How does a small binding protein cover a surface where acidic and basic side chains lie among nonpolar ones? Covering a polar group takes away its water, a cost that the interface has to repay. This site on bacterial phosphopantetheine adenylyltransferase, formed from helices, strands and loops, poses that problem to a nanobody.

Target sequence: MRIAIYPGTFDPVTNGHLDILKRATEFFDEVIVAVAVDSNKTTLFSLEERIQLLETAAEELSQVKIRGFEGLTVEFARQCGANAIIRGLRAMQDFEYEFQLALMNKKLAADIETIFLMTQSEFSFISSSSIKWAASLKGNISEFVPPHVERAIYKKYHPEIDD

Starting nanobody: EVQLVESGGGLVQPGGSLRLSCAASGFTFSKYYMYWVRQAPGKGLEWVSEISQGGGLTKYPQSVRGRFTISRDNAKNTLYLQMNSLRPEDTAVYYCAKEKYDYGRVSRNLDDLVRGQGTLVTVSS

Folding the sequences together gives this model.
Amino acid sequence: MRIAIYPGTFDPVTNGHLDILKRATEFFDEVIVAVAVDSNKTTLFSLEERIQLLETAAEELSQVKIRGFEGLTVEFARQCGANAIIRGLRAMQDFEYEFQLALMNKKLAADIETIFLMTQSEFSFISSSSIKWAASLKGNISEFVPPHVERAIYKKYHPEIDD
Amino acid sequence: EVQLVESGGGLVQPGGSLRLSCAASGFTFSKYYMYWVRQAPGKGLEWVSEISQGGGLTKYPQSVRGRFTISRDNAKNTLYLQMNSLRPEDTAVYYCAKEKYDYGRVSRNLDDLVRGQGTLVTVSS
């Protein structure tokens, strides 16, 4: 059985993430979305919220499992029986970081490969951080995230005050 | 101290329906994938259904797809299995099961799951 992990913070999941995830399921029998528990950065959504947003977003992808993970990505991959790590590349400016990360992971676990999938051009410059920034300024983000994710982002930044 | 208590089993005619329930305690229910597994007389364990932490992802083997529906109510710490169009080959003890590991691992063997005591389902005329 061909198993890959797709690690990230997913704060929140975006259409770019889902594009990569969908394409990964064409190469693997199972793709485990590995949601980082111990992120070094402040997140807009809790771990549970990030997992729930992913569940709704991936409901039509039968090959997908979603797990929180801690520690080294390669150790999580090994514990899951995966021999591949999927990373998305948005643009060339991300490549140096991702290449160095892939080399480190290969040194830590030689039997686990990093596989890069290029983001489609319409998603290549749009990150979760950019989407959150735009939404915080009341910008329209509907084309970058699923509708349920859009509603969740706006609720965080612009909660409705009812009597 | 994990407890999984199945109920809802019984005798039913072919074509009938049953709804199984599993009351969970001793752990944070919403944190785990949950499963139904079954054991027919003289057979090994068979995976029946899987449901994600929030209930958004469900999976079934071909033998029950379209007839069985897994669901969960995280507010009530309860797992369900709706079984429709029951067949004699569905006769088994049905177990509610929990993913053994918190983070960092996916169970690949049914014996690694934490199971309750089971509830007997008999499909016979």

All structures and outcomes here are computed predictions, assessed at the interface rather than measured. Residues are numbered sequentially along each chain, not by an antibody scheme. Each trial alters the current lead, initially the starting nanobody, and is compared with it.

What happens with isoleucine in place of Val106, in the binder's CDR3 loop?

Prediction: The change is predicted to be neutral and is not kept. Valine rests against target Lys65, Arg67 and Cys80; isoleucine keeps the last two and trades Lys65 for Ile32. The extra carbon seems to fit without adding much.

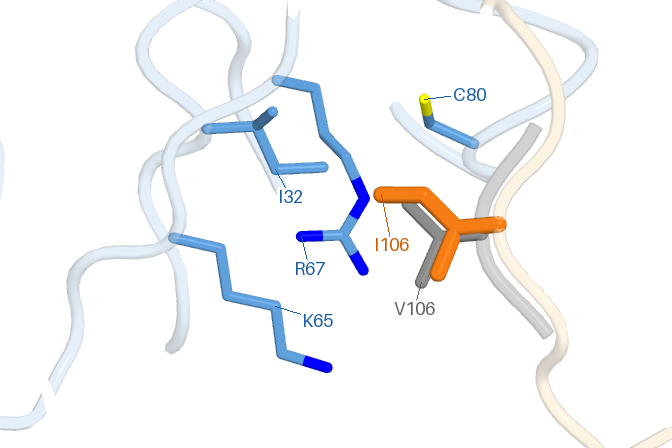
Isoleucine (orange) in place of Val106 (gray), with target Ile32, Lys65, Arg67 and Cys80 in blue. Dashes in these pictures mark polar contacts in a single prediction; the text counts only contacts that most of the models share.

How does isoleucine in place of Gly55, in CDR2, fare?

Prediction: Predicted binding is much weaker, and the current lead stays. The glycine backbone hydrogen-bonds to Glu55 on a target helix, whereas the variant cannot be placed reliably. A branched side chain may distort the turn that makes this bond.

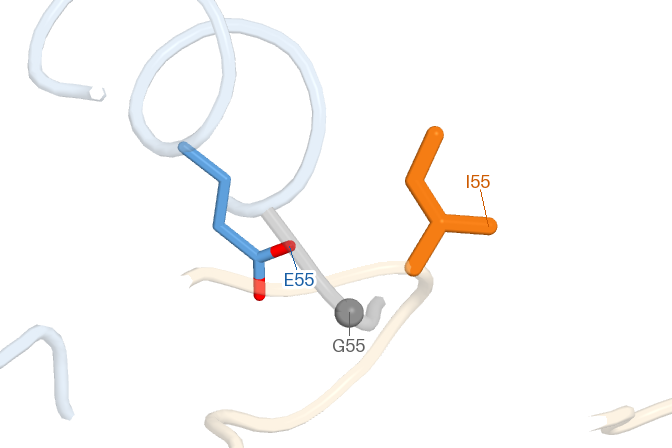
Isoleucine in place of Gly55, overlaid on the earlier pose beside target Glu55.

What about alanine in place of Leu57, also in CDR2?

Prediction: This variant is predicted to bind far worse and is set aside. Leucine lies against target Glu59, Val64 and Ile66. With alanine, no dependable binding geometry emerges, perhaps because a methyl group covers too little of that partly nonpolar patch.

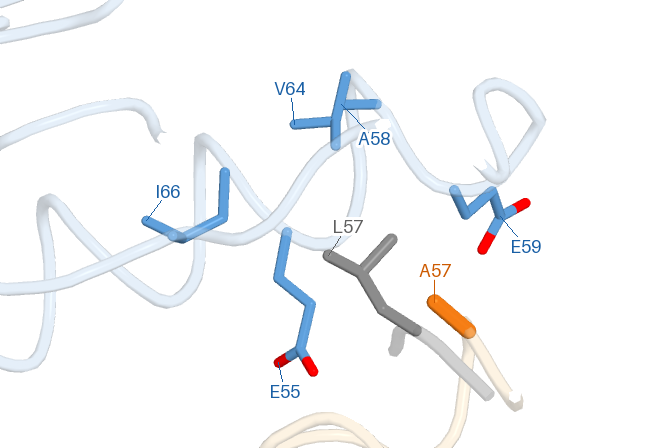
Alanine in place of Leu57, with target Glu59, Val64 and Ile66.

What follows from isoleucine in place of Arg108, in CDR3?

Prediction: The predicted effect is strongly negative, so arginine stays. It forms a salt bridge with target Glu30 and a hydrogen bond to the backbone of target Cys80. An isoleucine side chain can supply neither, which may explain the variant's uncertain placement.

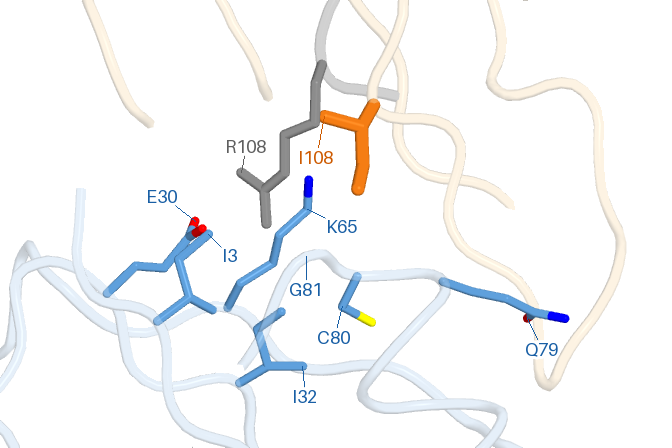
Isoleucine in place of Arg108, with target Glu30, Lys65 and Cys80.

How does the interface respond to threonine in place of Arg105, in CDR3?

Prediction: The modelled interface deteriorates, and the change is dropped. Arginine leans on target Gln79 without forming a salt bridge. The threonine variant has no trustworthy pose, and that single original contact does little to explain why.

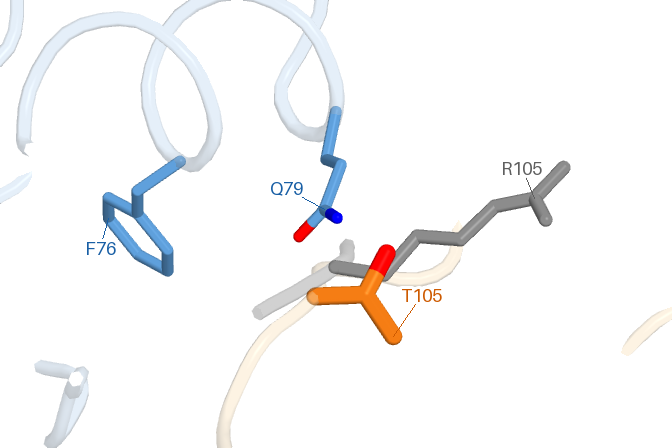
Threonine in place of Arg105, with target Phe76 and Gln79.

What if tryptophan in place of Tyr33, in CDR1, comes with threonine in place of Tyr103, in CDR3?

Prediction: The pair is predicted to be highly deleterious and is not kept. Binder Tyr33 touches target Lys65 and Arg67 and hydrogen-bonds to the Ile66 backbone, while binder Tyr103 covers target Val37, Leu47 and Gly68. The variant's contacts are unresolved. Either added bulk or the lost ring could be responsible.

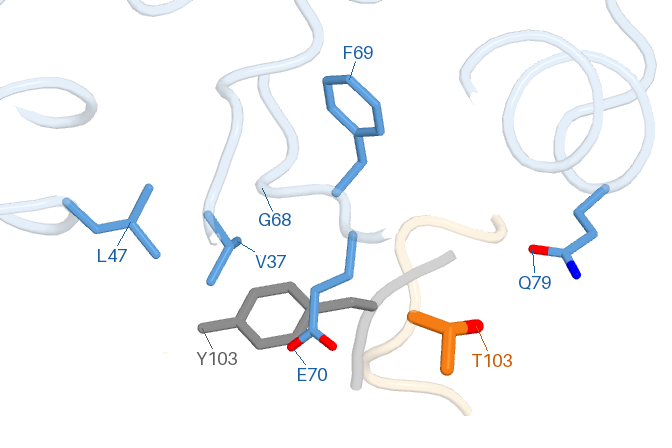
Threonine in place of Tyr103, overlaid on the earlier pose near target Val37, Leu47 and Gly68.

What does arginine in place of Ser52 do in CDR2?

Prediction: Predicted binding is far weaker, so serine remains. Its hydroxyl hydrogen-bonds to target Glu55 at close quarters. Arginine offers a complementary charge, yet yields no convincing complex, possibly because it is too large for the space.

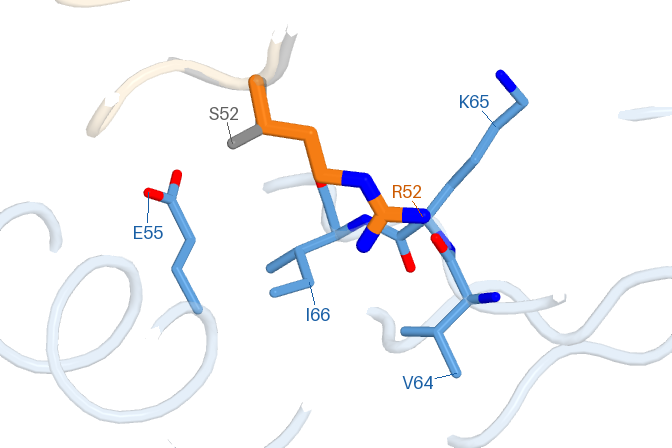
Arginine in place of Ser52, overlaid on the earlier pose near target Glu55 and Lys65.

How does threonine in place of Gly54, in CDR2, fare together with isoleucine in place of Arg108, in CDR3?

Prediction: The modelled interface deteriorates sharply, and neither change is kept. Binder Gly54 bonds through its backbone to target Glu55, and binder Arg108 pairs with target Glu30; the variant has no settled position. The Arg108 change is already very damaging alone, so threonine's share is unknown.

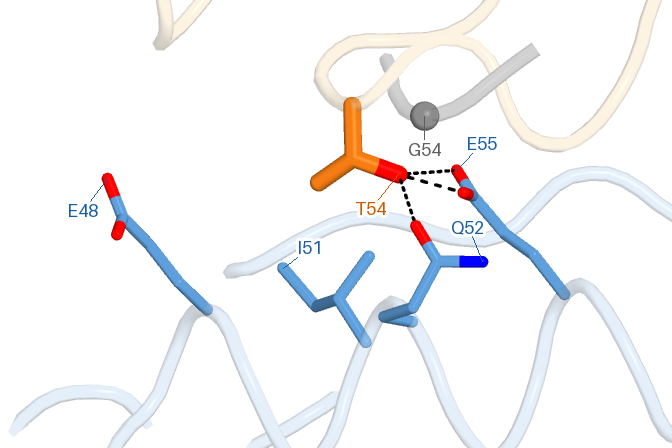
Threonine in place of Gly54, with target Ile51, Gln52 and Glu55.

What is the effect of leucine in place of Glu99, in CDR3?

Prediction: The change is predicted to be strongly deleterious and is dropped. Glutamate forms a salt bridge with target Arg67, while the leucine variant cannot be positioned with confidence. Leucine may cover that positive charge without offering it a partner.

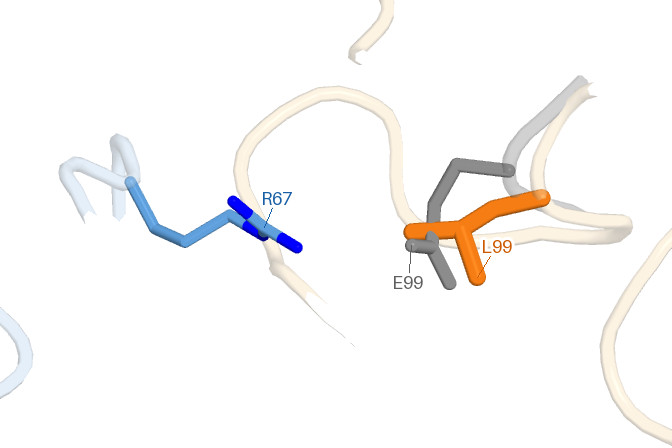
Leucine in place of Glu99, overlaid on the earlier pose beside target Arg67.

What results from lysine in place of Leu57, in CDR2?

Prediction: The variant is predicted to bind much worse, so leucine stays. Leucine's packing against target Val64 and Ile66 gives way to an uncertain arrangement. Together with the alanine result, this suggests a need for bulk that is also nonpolar.

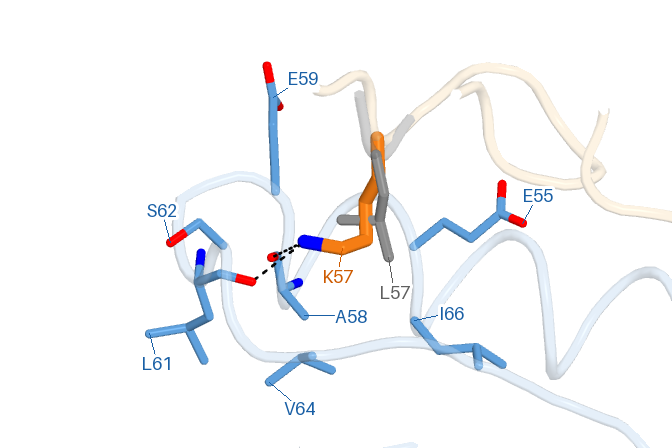
Lysine in place of Leu57, with target Glu59, Val64 and Ile66.

What happens with proline in place of Arg105, in CDR3?

Prediction: Predicted binding is stronger, and this variant becomes the current lead. Proline keeps the contact with target Gln79 and adds a hydrogen bond from its backbone to target Arg67. The backbone of binder Tyr101 also bonds to that arginine, which loses its salt bridge with binder Glu99. Binder Tyr103 leaves target Leu47 and hydrogen-bonds to target Glu70. Since threonine fares poorly here, the benefit probably comes from proline's ring restraining the loop rather than from simply removing arginine.

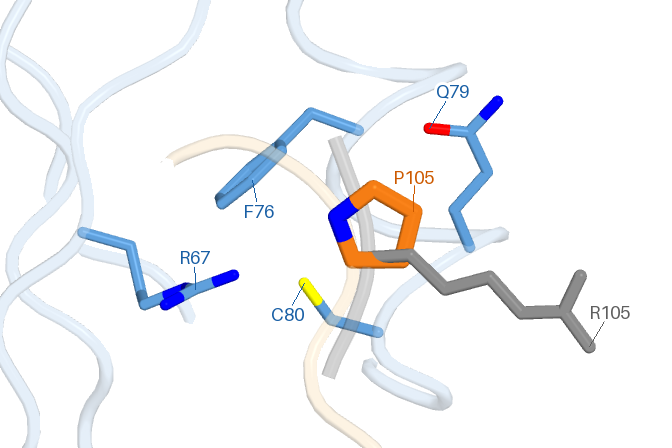
Proline in place of Arg105, with target Arg67, Phe76, Gln79 and Cys80.

How does isoleucine in place of Gly56, in CDR2, fare?

Prediction: The modelled interface improves greatly, and the change joins Pro105 in the current lead. Glycine offers only a backbone hydrogen bond to target Glu55, whereas isoleucine lies against target Glu55, Thr56 and Glu59. Binder positions 55 and 56 both lose their backbone bonds to Glu55, but the broader contact appears to outweigh this. Elsewhere, binder Lys31 comes to rest against target Glu48.

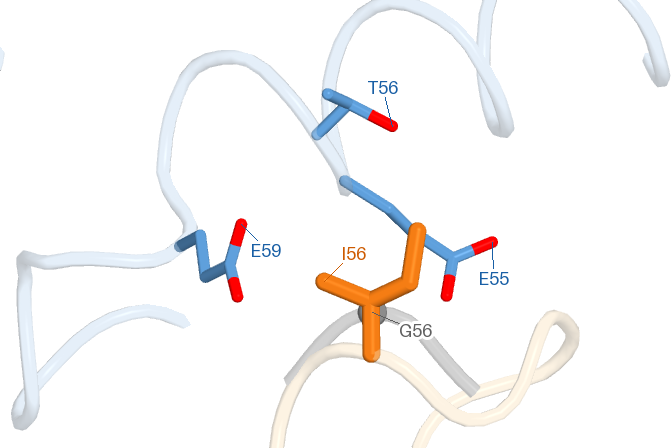
Isoleucine in place of Gly56, with target Glu55, Thr56 and Glu59.

What follows from phenylalanine in place of Tyr33, in CDR1?

Prediction: The predicted effect is strongly negative, and tyrosine is retained. In the current lead it touches target Lys65 and hydrogen-bonds to the Ile66 backbone; phenylalanine only rests against target Arg67. The salt bridge between binder Lys31 and target Glu48 also disappears. The two side chains differ only by a hydroxyl, which suggests that its bond to the target strand helps anchor the binder.

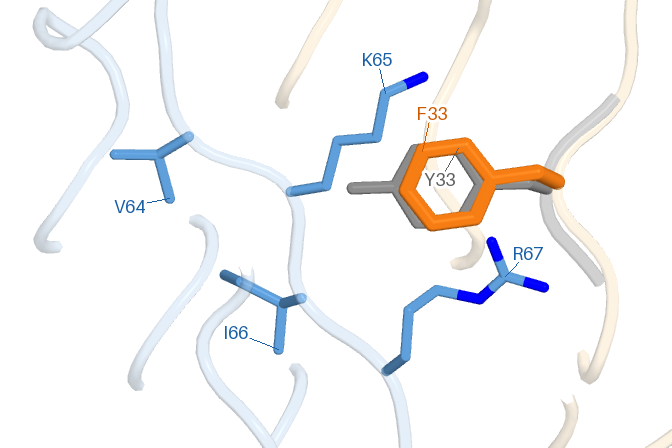
Phenylalanine in place of Tyr33, with target Lys65, Ile66 and Arg67.

What if glutamate in place of Tyr35, in CDR1, accompanies aspartate in place of Val106, in CDR3?

Prediction: This variant is predicted to bind far worse and is set aside. Binder Tyr35 hydrogen-bonds to target Lys65, and binder Val106 sits against target Lys65, Arg67 and Cys80. Acids might seem suited to these basic neighbours, yet no reliable complex emerges. Burying them may cost more than charge pairing returns, though the two changes cannot be separated.

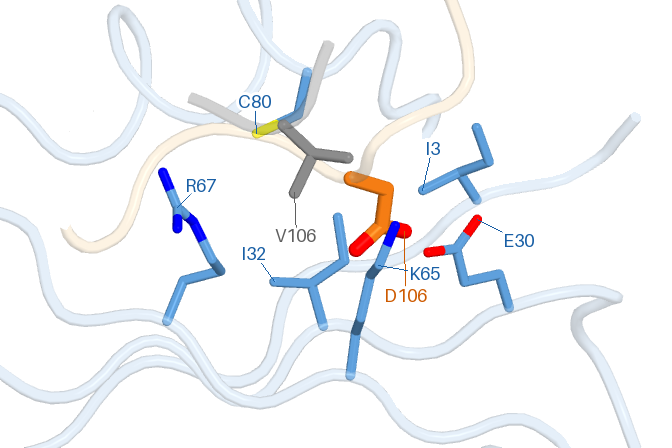
Aspartate in place of Val106, overlaid on the earlier pose near target Lys65, Arg67 and Cys80.

How does the interface respond to tyrosine in place of Gln53 with lysine in place of Ile56, both in CDR2?

Prediction: The pair is predicted to be beneficial, and both changes enter the current lead. Tyrosine preserves glutamine's hydrogen bond to the target Ile66 backbone and adds nonpolar contact with target Ile51 and Ile66. Lysine gives up isoleucine's contacts with target Thr56 and Glu59 but still touches Glu55, to which binder positions 55 and 56 regain their backbone bonds. Binder Tyr35 gains a hydrogen bond to target Arg67, while binder Lys31 loses its salt bridge. The gain could come from either change or both.

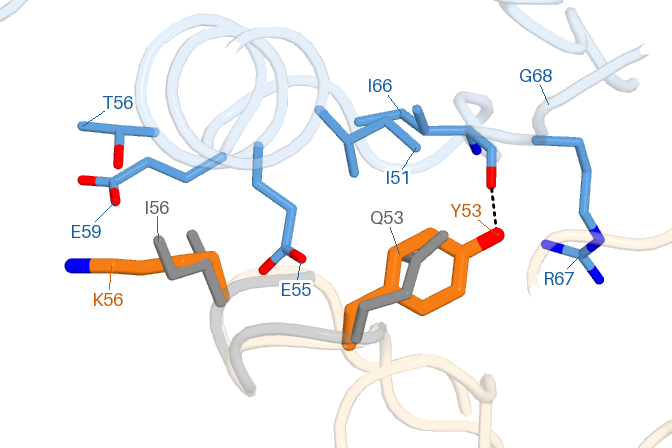
Tyrosine in place of Gln53 and lysine in place of Ile56, with target Ile51, Glu55, Glu59 and Ile66.

What about isoleucine in place of Tyr35, in CDR1, with threonine in place of Lys59, in CDR2?

Prediction: Predicted binding is much weaker, and neither change is kept. Binder Tyr35 hydrogen-bonds to target Arg67, and binder Lys59 reaches the target Ser62 backbone despite the like charge of target Lys65 nearby. The variant's placement is uncertain, but losing one or both bonds may outweigh any relief from repulsion.

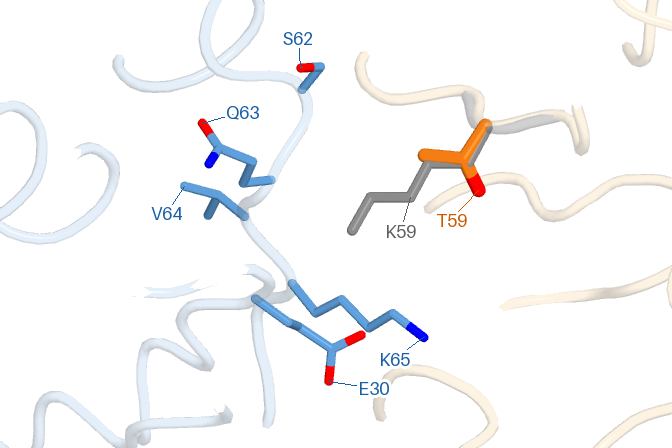
Threonine in place of Lys59, overlaid on the earlier pose near target Ser62 and Lys65.

The best design of the series carries tyrosine in place of Gln53, lysine in place of Gly56 and proline in place of Arg105. It is predicted to bind far better than the starting nanobody, and its interface is modelled with confidence.

Final nanobody: EVQLVESGGGLVQPGGSLRLSCAASGFTFSKYYMYWVRQAPGKGLEWVSEISYGGKLTKYPQSVRGRFTISRDNAKNTLYLQMNSLRPEDTAVYYCAKEKYDYGPVSRNLDDLVRGQGTLVTVSS

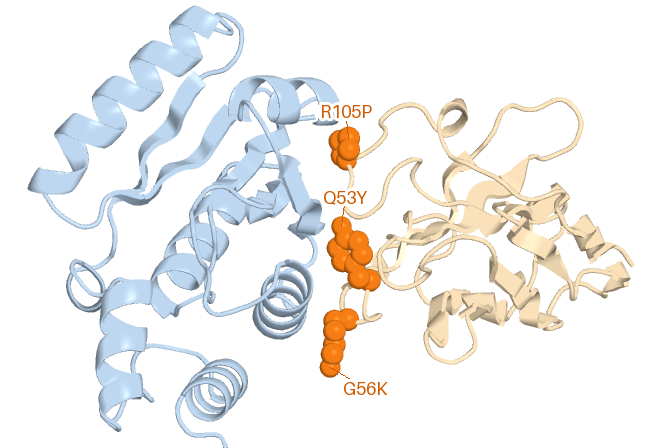
The final complex, with the target in pale blue, the binder in pale orange and the side chains that differ from the start as orange spheres.

Against this target, the predictions favor a polar partner for each central charge. Binder Glu50 pairs with target Lys65, binder Arg108 with target Glu30, and binder Glu99, in the final model, once again with target Arg67. Target Glu55 is held by the small binder Ser52 and the backbone of binder positions 54 to 56. The target Ile66 backbone takes hydrogen bonds from binder Tyr33 and Tyr53.

Around these bonds, the predictions favor nonpolar bulk at binder position 57, proline at 105 and valine or isoleucine at 106. Position 56 accepts isoleucine, or lysine alongside Tyr53, while Tyr35, Lys59 and Tyr103 look worth keeping on the evidence of paired changes alone. The predictions disfavor bulk at binder positions 52 and 55, a small or charged residue at 57, loss of the Tyr33 hydroxyl, and nonpolar replacements for Glu99 or Arg108.